Substitutions in an antibody Fv directed at a family I36 peptidase inhibitor

The target is a Streptomycetaceae protein of peptidase inhibitor family I36, or possibly one domain of it: MKKRLGQIVMTATAVAAFGLITAGPASAASSSCSSSGGTMCTSAAIASNSGHQVCFGGKHNALASWGRAELWDGDTGVMVGSIATNGYRWQQACTGGLYGQHYYLKGTGGFFYGEVWN

The starting binder is an antibody Fv: VH: QVQLVQSGAEVKKPGASVKVSCKASGYTFTDYPIHWVRQAPGQGLEWMGYIDTGNGEAKYNEKFKGKATMTSDTSASTAYMELSSLRSDDTAVYYCARDDIITPEPMVYWGQGTTVTVSS VL: DIVMTQSPSTLSASVGDRVTITCKASQSIGDYLAWYQQKPGKAPKLLISDASSLQSGVPSRFSGSGSGTEFTLTISSLQPDDFATYFCQQYSSSTLTFGQGTKLEIK

Structure prediction before any mutation:
């Protein structure tokens, strides 16, 4: 059994089940970006959630590729989270204490794929 | 089906250069890097780096910076590796290889290898 | 760089034997390890990825195990076709490295 992909995307049924989750739009707030090579990608922005948390992560779709996944506050221009990414391995982190409306993912490195969610 | 076909064997004198080609078929060339791997006679395998076929940038194993130059031609679906200032210890078989992202597997597709011989 | 050290360097065995080849990493690589088989004059062939996942079309007598820094490749009942050199390779870091190889000779 292959386990390399490591993505626990919001494949969780919460995305598909408006009727199951009556709390606000937290389950719908996510965005992604991808790149090739050393180019950068930038996701669309999302708001924080009721727990004042935004999560972000990424991986590379090639061996020996590496870079960073960065969480940015689009209203202030401040980076509020950053992690290293390496190869196919999914890496993620969450930043708390976030009250803004425009947090986005910035990904770097070859063949990057990443997500930002709440 | 994925295939990587390399250029033929080369015999060179010290100080010359050589350019090895790797023509890819059976997939979208720009979706995957092409890796280069060296094997000296009777020795193990050494990863030399890769060419990012999507943007044309190479990443090198530090050992091979200044010796190897990796490029690609997307219109020909072909990757190249040039070795400069050849020495006798550059004699080796040079492989190109690709990984597989769908079932993430390390280098699953290999070229047949190109023997480069450097001798006086 | 992560140094991959294989043992033994050469292994002689008979058809039907169970053989084990060991690969050690100089730092933890989780399960990001592959095993390759190479026959003379041929490119390496991927046998196992992620330490234990058998590549499609590879005979079930091959198996891999380990995590962290120590890994093994096992052939449960050696066949004549298994004469080859075997390499481990880590892909946990931005510089890929191979073990030095283990030559398996059939008596």
């Amino acid at each position: 059994m292959k386990k390399r992909l490591g993505q626990i995307v919001m494949t969780a049924t919460a995305v598909a089940a408006f009727g199951l989750i009556t709390a606000g739009p937290a389950s719908a707030a996510s965005s992604s970006c991808s790149s090739s090579g050393g180019t950068m990608c930038t996701s669309a922005a999302i708001a924080s959630n009721s727990g004042h948390q935004v999560c972000f992560g990424g991986k590379h779709n090639a061996l020996a590729s590496w870079g960073r996944a960065e969480l940015w506050d689009g209203d202030t221009g401040v980076m509020v989270g950053s992690i290293a990414t390496n190869g196919y391995r999914w890496q993620q982190a969450c930043t708390g204490g976030l009250y803004g409306q425009h947090y986005y993912l910035k990904g770097t490195g070859g063949f990057f794929y990443g997500e930002v969610w709440n | 089906q994925v295939q990587l076909v390399q250029s033929g064997a080369e015999v060179k004198k010290p100080g010359a250069s050589v350019k090895v080609s790797c023509k890819a078929s059976g997939y979208t060339f720009t979706d995957y890097p092409i890796h280069w791997v060296r094997q000296a006679p009777g020795q193990g395998l050494e990863w030399m780096g890769y060419i990012d076929t999507g943007n044309g940038e190479a990443k090198y194993n530090e050992k091979f910076k200044g010796k190897a130059t990796m490029t690609s031609d997307t219109s020909a679906s072909t990757a190249y590796m040039e070795l400069s200032s050849l020495r006798s210890d550059d004699t080796a078989v040079y492989y190109c290889a690709r990984d597989d992202i769908i079932t993430p597997e390390p280098m699953v597709y290999w070229g047949q290898g190109t023997t480069v011989t450097v001798s006086s | 760089d992560i140094v991959m050290t294989q043992s033994p360097s050469t292994l002689s065995a008979s058809v039907g034997d169970r053989v084990t080849i060991t690969c050690k990493a100089s730092q933890s690589i989780g399960d990001y390890l592959a095993w390759y088989q190479q026959k003379p004059g041929k490119a390496p062939k991927l046998l196992i990825s992620d330490a234990s996942s058998l590549q499609s079309g590879v005979p079930s007598r091959f198996s891999g195990s380990g995590s962290g820094t120590e890994f093994t490749l096992t052939i449960s009942s050696l066949q004549p076709d298994d004469f080859a050199t075997y390499f481990c390779q880590q892909y946990s870091s931005s510089t890929l490295t191979f073990g030095q190889g283990t030559k398996l000779e059939i008596k």

Numbering is sequential along each chain and follows no antibody scheme. The modelled site consists mostly of target loops. At its centre, target Leu63 and Ala64 lie between the heavy-chain and light-chain domains. Target Ser36, Gly37 and Phe111 face heavy-chain CDR-H1 and CDR-H2, while target Asn61 and Tyr88 meet CDR-H3. The light chain reaches target Arg89 and the strand residues Trp66 and Asn86.

All structures and effects on binding are computed, not measured, reflecting how a predictive model judges the interface. Each variant is built on the best design so far and compared with it.

1. Changing heavy-chain histidine 35 to valine together with heavy-chain aspartate 99 to serine is predicted to be harmful. Both original residues rest against target Leu63, and the aspartate hydrogen-bonds to its backbone and to target Tyr88. The variant has no reliable pose. Smaller side chains may leave this central loop unsupported, but the two effects cannot be separated.

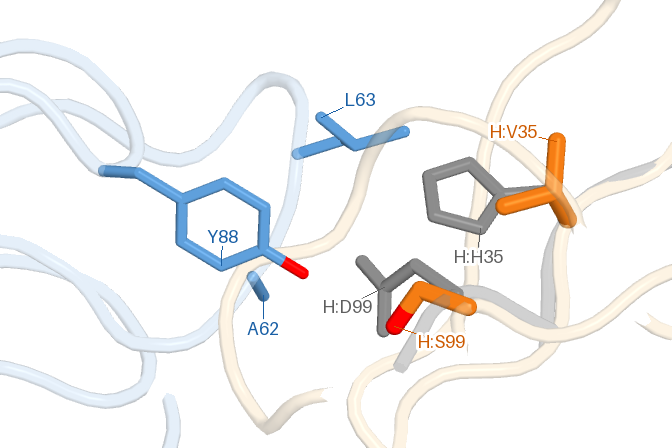
Heavy-chain histidine 35 to valine and aspartate 99 to serine are overlaid on the earlier pose near target Ala62, Leu63 and Tyr88, with old side chains gray, new ones orange and target residues blue. Throughout, dashed lines are the polar contacts of just the one model drawn; the description keeps to bonds found in a majority of the models.

2. With heavy-chain aspartate 31 to threonine and light-chain aspartate 50 to glutamate, predicted affinity falls. Neither aspartate has a consistent target partner in the starting design, and the variant cannot be placed with confidence, so the contacts do not explain the loss.

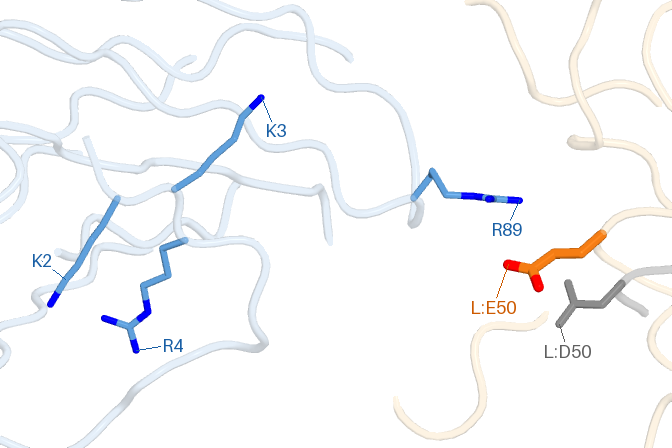
Light-chain aspartate 50 to glutamate is shown with target Lys2, Lys3, Arg4 and Arg89.

3. The substitution of light-chain serine 93 to tyrosine comes out behind in the prediction. This CDR-L3 serine only grazes target Ala64 and Asn86. A large ring may not fit there, although the variant's pose is too uncertain to show it.

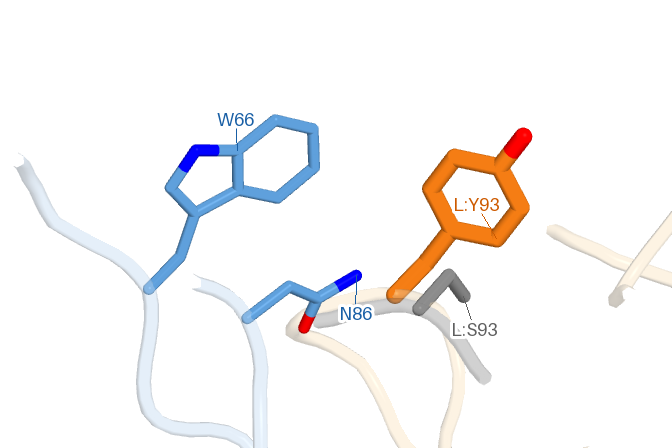
Light-chain serine 93 to tyrosine appears beside target Trp66 and Asn86.

4. One position along, light-chain serine 94 to tyrosine is inferior by the score. The serine lies against target Trp66. Two aromatic rings can stack in principle, but no dependable binding arrangement emerges, which suggests that the space better suits a small side chain.

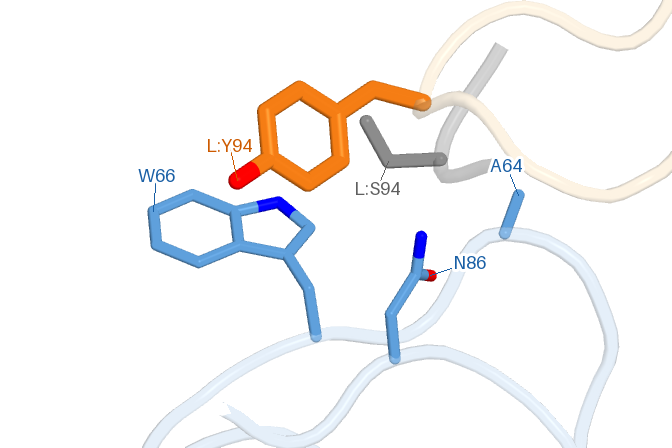
Light-chain serine 94 to tyrosine is drawn with target Ala64, Trp66 and Asn86.

5. For heavy-chain asparagine 55 to histidine with light-chain aspartate 50 to glutamine, the predicted effect is negative. The asparagine, in CDR-H2, hydrogen-bonds to the backbone of target Ser36, whereas the aspartate has no stable contact. Histidine may fail to reproduce the amide's geometry, but the new pose is unreliable and either substitution could be responsible.

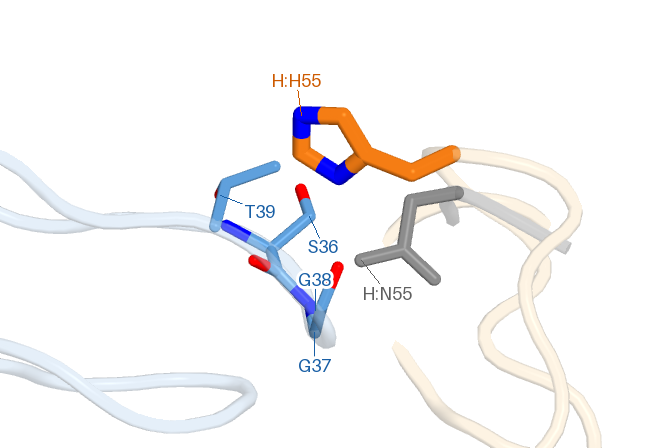
Heavy-chain asparagine 55 to histidine is shown along target Ser36 to Thr39.

6. Combining heavy-chain proline 104 to isoleucine with light-chain tyrosine 32 to aspartate is predicted to be helpful, and both are carried forward. The tyrosine simply leans on target Arg89, whereas the aspartate forms a salt bridge with it and also touches and hydrogen-bonds to target Tyr88. The isoleucine keeps the proline's contact with target Tyr88 but leaves Arg4. Heavy-chain Ile101 and Ile102 gain packing along target Asn61 to Leu63, while heavy-chain Asn55 and Asp99 lose hydrogen bonds to target Ser36 and Tyr88, respectively. Charge pairing plausibly contributes, though neither substitution is tested alone.

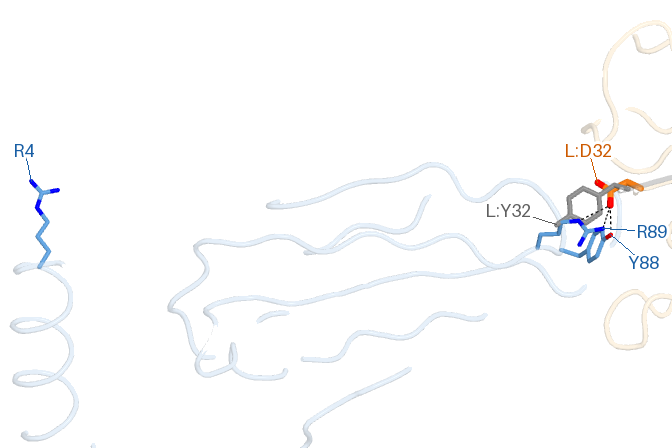
Light-chain tyrosine 32 to aspartate appears with target Arg4, Tyr88 and Arg89.

7. Heavy-chain asparagine 55 to histidine, now paired with heavy-chain aspartate 99 to leucine, comes out far behind in the prediction. In the best design so far, the asparagine touches target Gly38 and the aspartate hydrogen-bonds to the target Leu63 backbone. A leucine side chain cannot make that bond, a likely cost, but there is no trustworthy pose from which to apportion the loss.

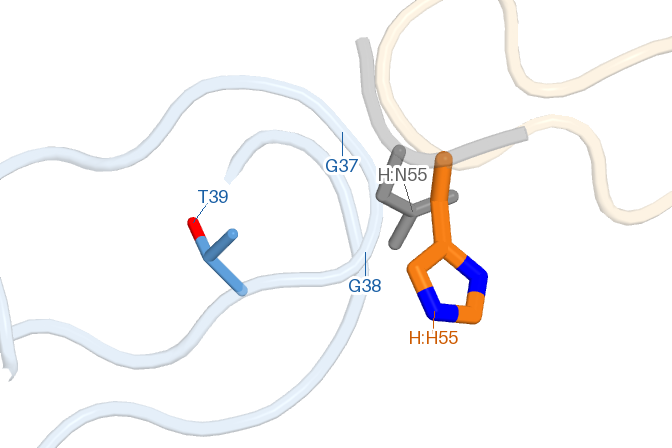
Heavy-chain asparagine 55 to histidine is drawn near target Gly37, Gly38 and Thr39.

8. With heavy-chain proline 33 to alanine and heavy-chain isoleucine 101 to tyrosine, predicted affinity rises, and both are retained. The alanine keeps the contact with target Phe111 but gives up Ala62. The tyrosine stays against target Asn61 and Tyr88 while releasing Ala62 and Leu63. Heavy-chain Asp99 regains its hydrogen bond and packing with target Tyr88 as light-chain Asp32 loses its own, and heavy-chain Tyr50 settles against target Ser65. Together the substitutions may seat the central target loop more favorably.

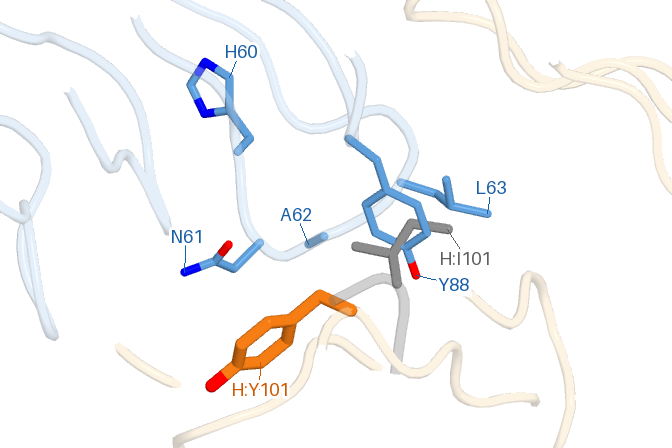
Heavy-chain isoleucine 101 to tyrosine is shown with target His60 to Leu63 and Tyr88.

9. Changing heavy-chain threonine 53 to methionine is predicted to be harmful. The threonine just brushes target Phe111, and the longer methionine finds no lasting partner. A contact appears between heavy-chain Lys59 and target Trp66 but does not compensate. The threonine may help shape CDR-H2, since direct contacts explain little here.

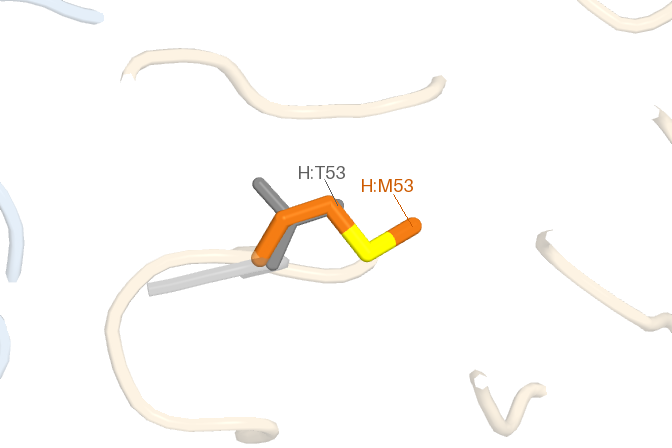
Heavy-chain threonine 53 to methionine is shown with the earlier binder overlaid on the new pose and no target residue close enough to draw.

10. Light-chain glycine 30 to aspartate is superior by the score and joins the best design so far. The glycine has no persistent target contact, but the aspartate lies against target Arg89 and forms a salt bridge with it. Neighboring light-chain Asp31 gains a salt bridge to the same arginine, and heavy-chain Asn55 gains contact with target Gly37. As a single substitution, this supports the inference that an acidic CDR-L1 suits the arginine's broad, positively charged guanidinium group.

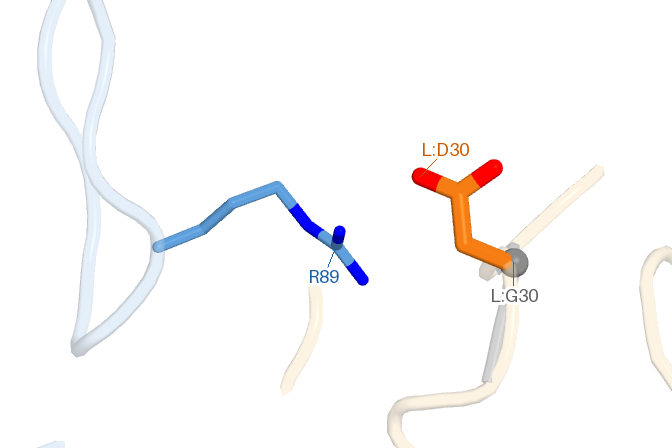
Light-chain glycine 30 to aspartate appears with target Arg89, the earlier binder overlaid on the new pose.

11. On its own, heavy-chain asparagine 55 to histidine has a negative predicted effect. The asparagine fits against target Gly37 and Gly38 and hydrogen-bonds to the latter's backbone, while histidine keeps only the packing with Gly38. A hydrogen bond from the heavy-chain Asp100 backbone to target Tyr88 also disappears. A compact amide seems better matched to the exposed backbone of this glycine-rich loop.

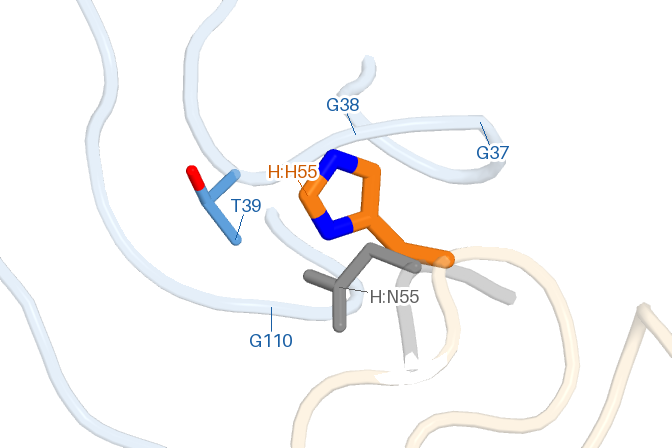
Heavy-chain asparagine 55 to histidine is drawn with target Gly37, Gly38, Thr39 and Gly110.

12. When heavy-chain aspartate 99 to valine accompanies heavy-chain aspartate 100 to methionine, predicted affinity falls steeply. The first aspartate hydrogen-bonds to both the target Leu63 backbone and target Tyr88, and the second bonds to that tyrosine through its own backbone. No credible pose is found for the variant. Hydrophobic replacements probably dismantle this polar network, consistent with variant 7.

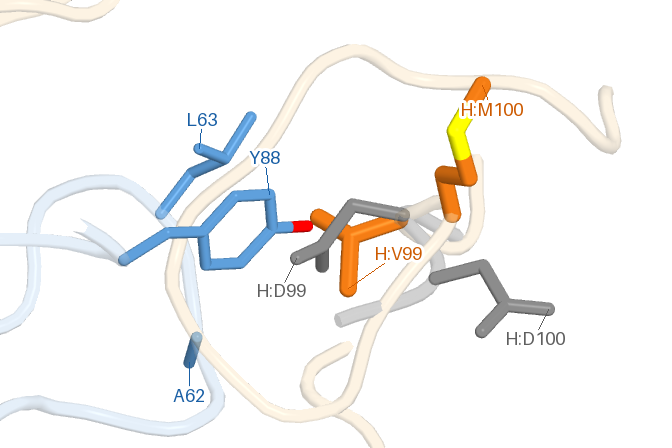
Heavy-chain aspartate 99 to valine and aspartate 100 to methionine are overlaid on the earlier pose near target Ala62, Leu63 and Tyr88.

13. Heavy-chain glycine 54 to leucine with light-chain serine 93 to glycine is markedly inferior by the score. The original heavy-chain glycine skims target Gly37 and Phe111, whereas leucine presses on target Ser36 and Gly37. The light-chain position keeps its faint contacts. Heavy-chain Lys59 gains a hydrogen bond to the target Ala64 backbone, but heavy-chain Asp100 loses its bond to target Tyr88. Added bulk in CDR-H2 or added flexibility in CDR-L3 could be responsible.

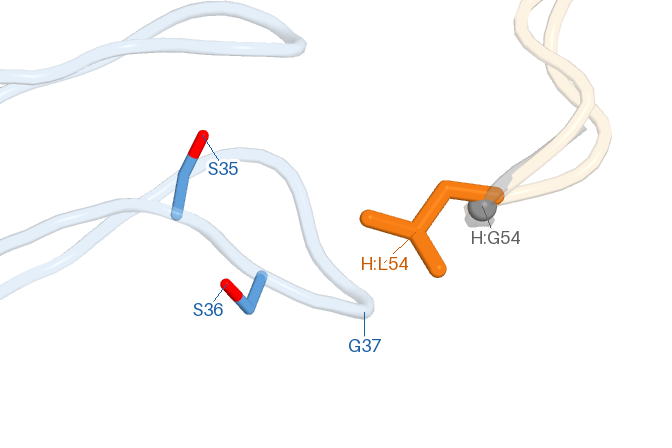
Heavy-chain glycine 54 to leucine appears beside target Ser35, Ser36 and Gly37.

14. The variant carrying heavy-chain aspartate 31 to serine and light-chain tyrosine 91 to leucine comes out behind in the prediction. Like their predecessors, the serine grazes target Phe111 and the leucine rests on target Leu63. The unchanged contacts offer no explanation, although an aromatic ring may enclose target Leu63 better.

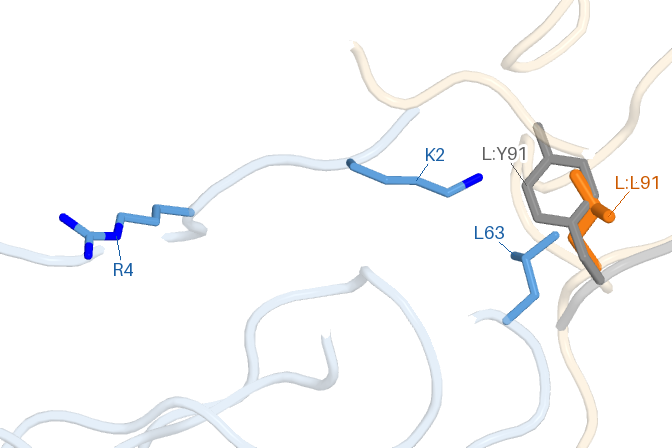
Light-chain tyrosine 91 to leucine is shown with target Lys2, Arg4 and Leu63.

15. Pairing heavy-chain glycine 54 to asparagine with light-chain tyrosine 91 to glutamine is predicted to be harmful. The asparagine adds packing against target Ser36 and Phe111 and a hydrogen bond to the target Gly37 backbone, and the glutamine still meets target Leu63. Heavy-chain Asp100, however, again loses its bond to target Tyr88. As in variant 13, extra contacts at the edge may come at the centre's expense, though losing the aromatic ring could also matter.

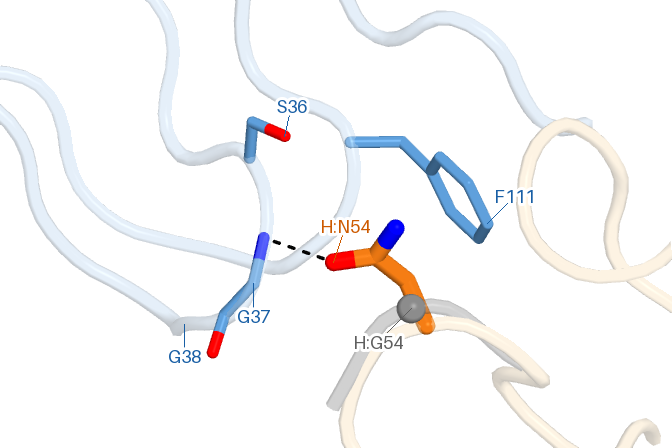
Heavy-chain glycine 54 to asparagine is drawn with target Ser36, Gly37, Gly38 and Phe111.

16. For heavy-chain aspartate 52 to asparagine with heavy-chain tyrosine 101 to leucine, the predicted effect is strongly negative. The asparagine preserves the contact with target Phe111, and the leucine adds target Ala62 and Leu63 to the tyrosine's partners. Target Tyr88 loses its hydrogen bonds with heavy-chain Asp99 and Asp100 and instead engages light-chain Asp32 and Tyr91. This partly reverses the rearrangement in variant 8, suggesting that heavy-chain Tyr101 helps hold target Tyr88 toward CDR-H3, although the lost charge may also contribute.

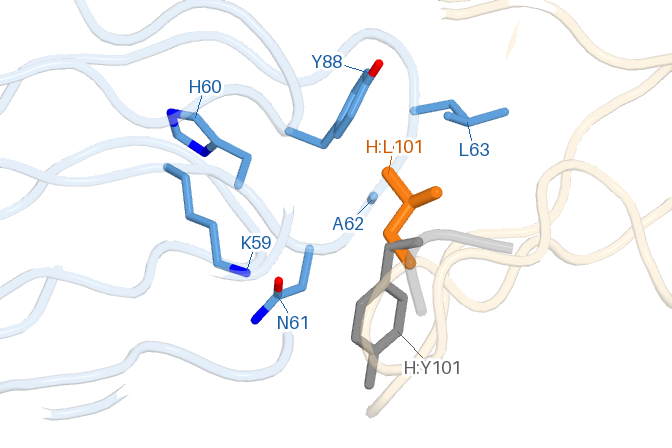
Heavy-chain tyrosine 101 to leucine appears with target Lys59 to Leu63 and Tyr88.

17. With heavy-chain aspartate 52 to tryptophan and light-chain serine 93 to threonine, predicted affinity falls sharply. The aspartate rests only on target Phe111, whereas tryptophan also covers target Gly37, Thr39 and Gly110. Heavy-chain Asn55 leaves target Gly38 and bonds to the Gly37 backbone, and heavy-chain Tyr50 loses packing with target Ser65. The threonine brushes target Ala64 but no longer Asn86. The bulky indole may displace its CDR-H2 neighbors, though its effect is not isolated.

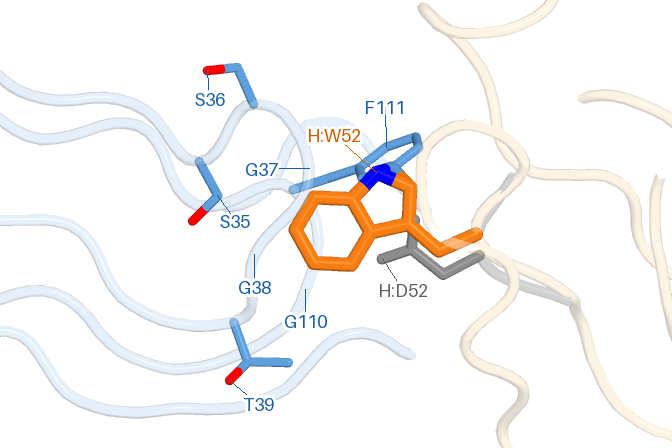
Heavy-chain aspartate 52 to tryptophan is shown with target Ser35 to Thr39, Gly110 and Phe111.

The best design overall is variant 10. It carries heavy-chain proline 33 to alanine, isoleucine 101 to tyrosine and proline 104 to isoleucine, with light-chain glycine 30 to aspartate and tyrosine 32 to aspartate. It comes out far ahead of the start in the prediction, and its interface is modelled with moderate confidence.

Its sequence is: VH: QVQLVQSGAEVKKPGASVKVSCKASGYTFTDYAIHWVRQAPGQGLEWMGYIDTGNGEAKYNEKFKGKATMTSDTSASTAYMELSSLRSDDTAVYYCARDDYITIEPMVYWGQGTTVTVSS VL: DIVMTQSPSTLSASVGDRVTITCKASQSIDDDLAWYQQKPGKAPKLLISDASSLQSGVPSRFSGSGSGTEFTLTISSLQPDDFATYFCQQYSSSTLTFGQGTKLEIK

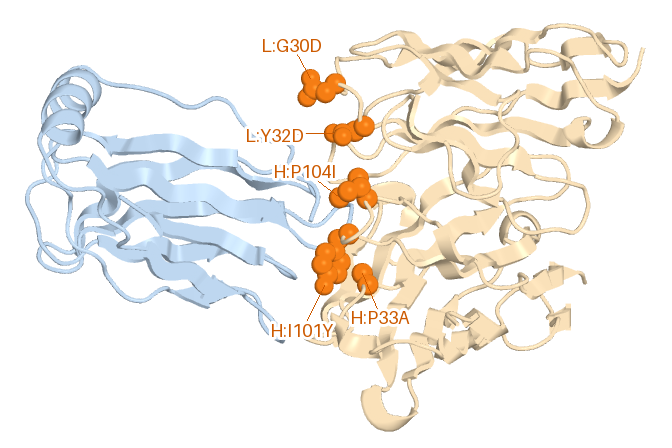
The whole final complex shows the target in pale blue, the binder in pale orange and side chains that differ from the start as orange spheres.

The predictions favor a binder that surrounds target Leu63 and Ala64 with rings and hydrophobic side chains, here heavy-chain His35, Trp47 and Tyr50 and light-chain Tyr91 and Leu96. Beside this core they favor a polar anchor, with heavy-chain Asp99 bonding to the target Leu63 backbone and Tyr88, helped by the heavy-chain Asp100 backbone. Heavy-chain Tyr101 and Ile104 give that target tyrosine aromatic and aliphatic support. Acidic side chains suit the basic flank: light-chain Asp30, Asp31 and Asp32 pair with target Arg89, and light-chain Asp50 with target Lys2.

At the edges, the predictions prefer compact residues: heavy-chain Ala33 and Asp52 against target Phe111, heavy-chain Gly54 and Asn55 by the target's glycine-rich loop, and light-chain Ser93 and Ser94 near target Asn86 and Trp66. They disfavor added bulk in CDR-H2 or at those serines, and the replacement of heavy-chain Asp99 or light-chain Tyr91, although much of this evidence comes from paired substitutions. Above all, they favor complementing target Arg89 and preserving the CDR-H3 hydrogen bonds to target Tyr88 over simply adding contacts.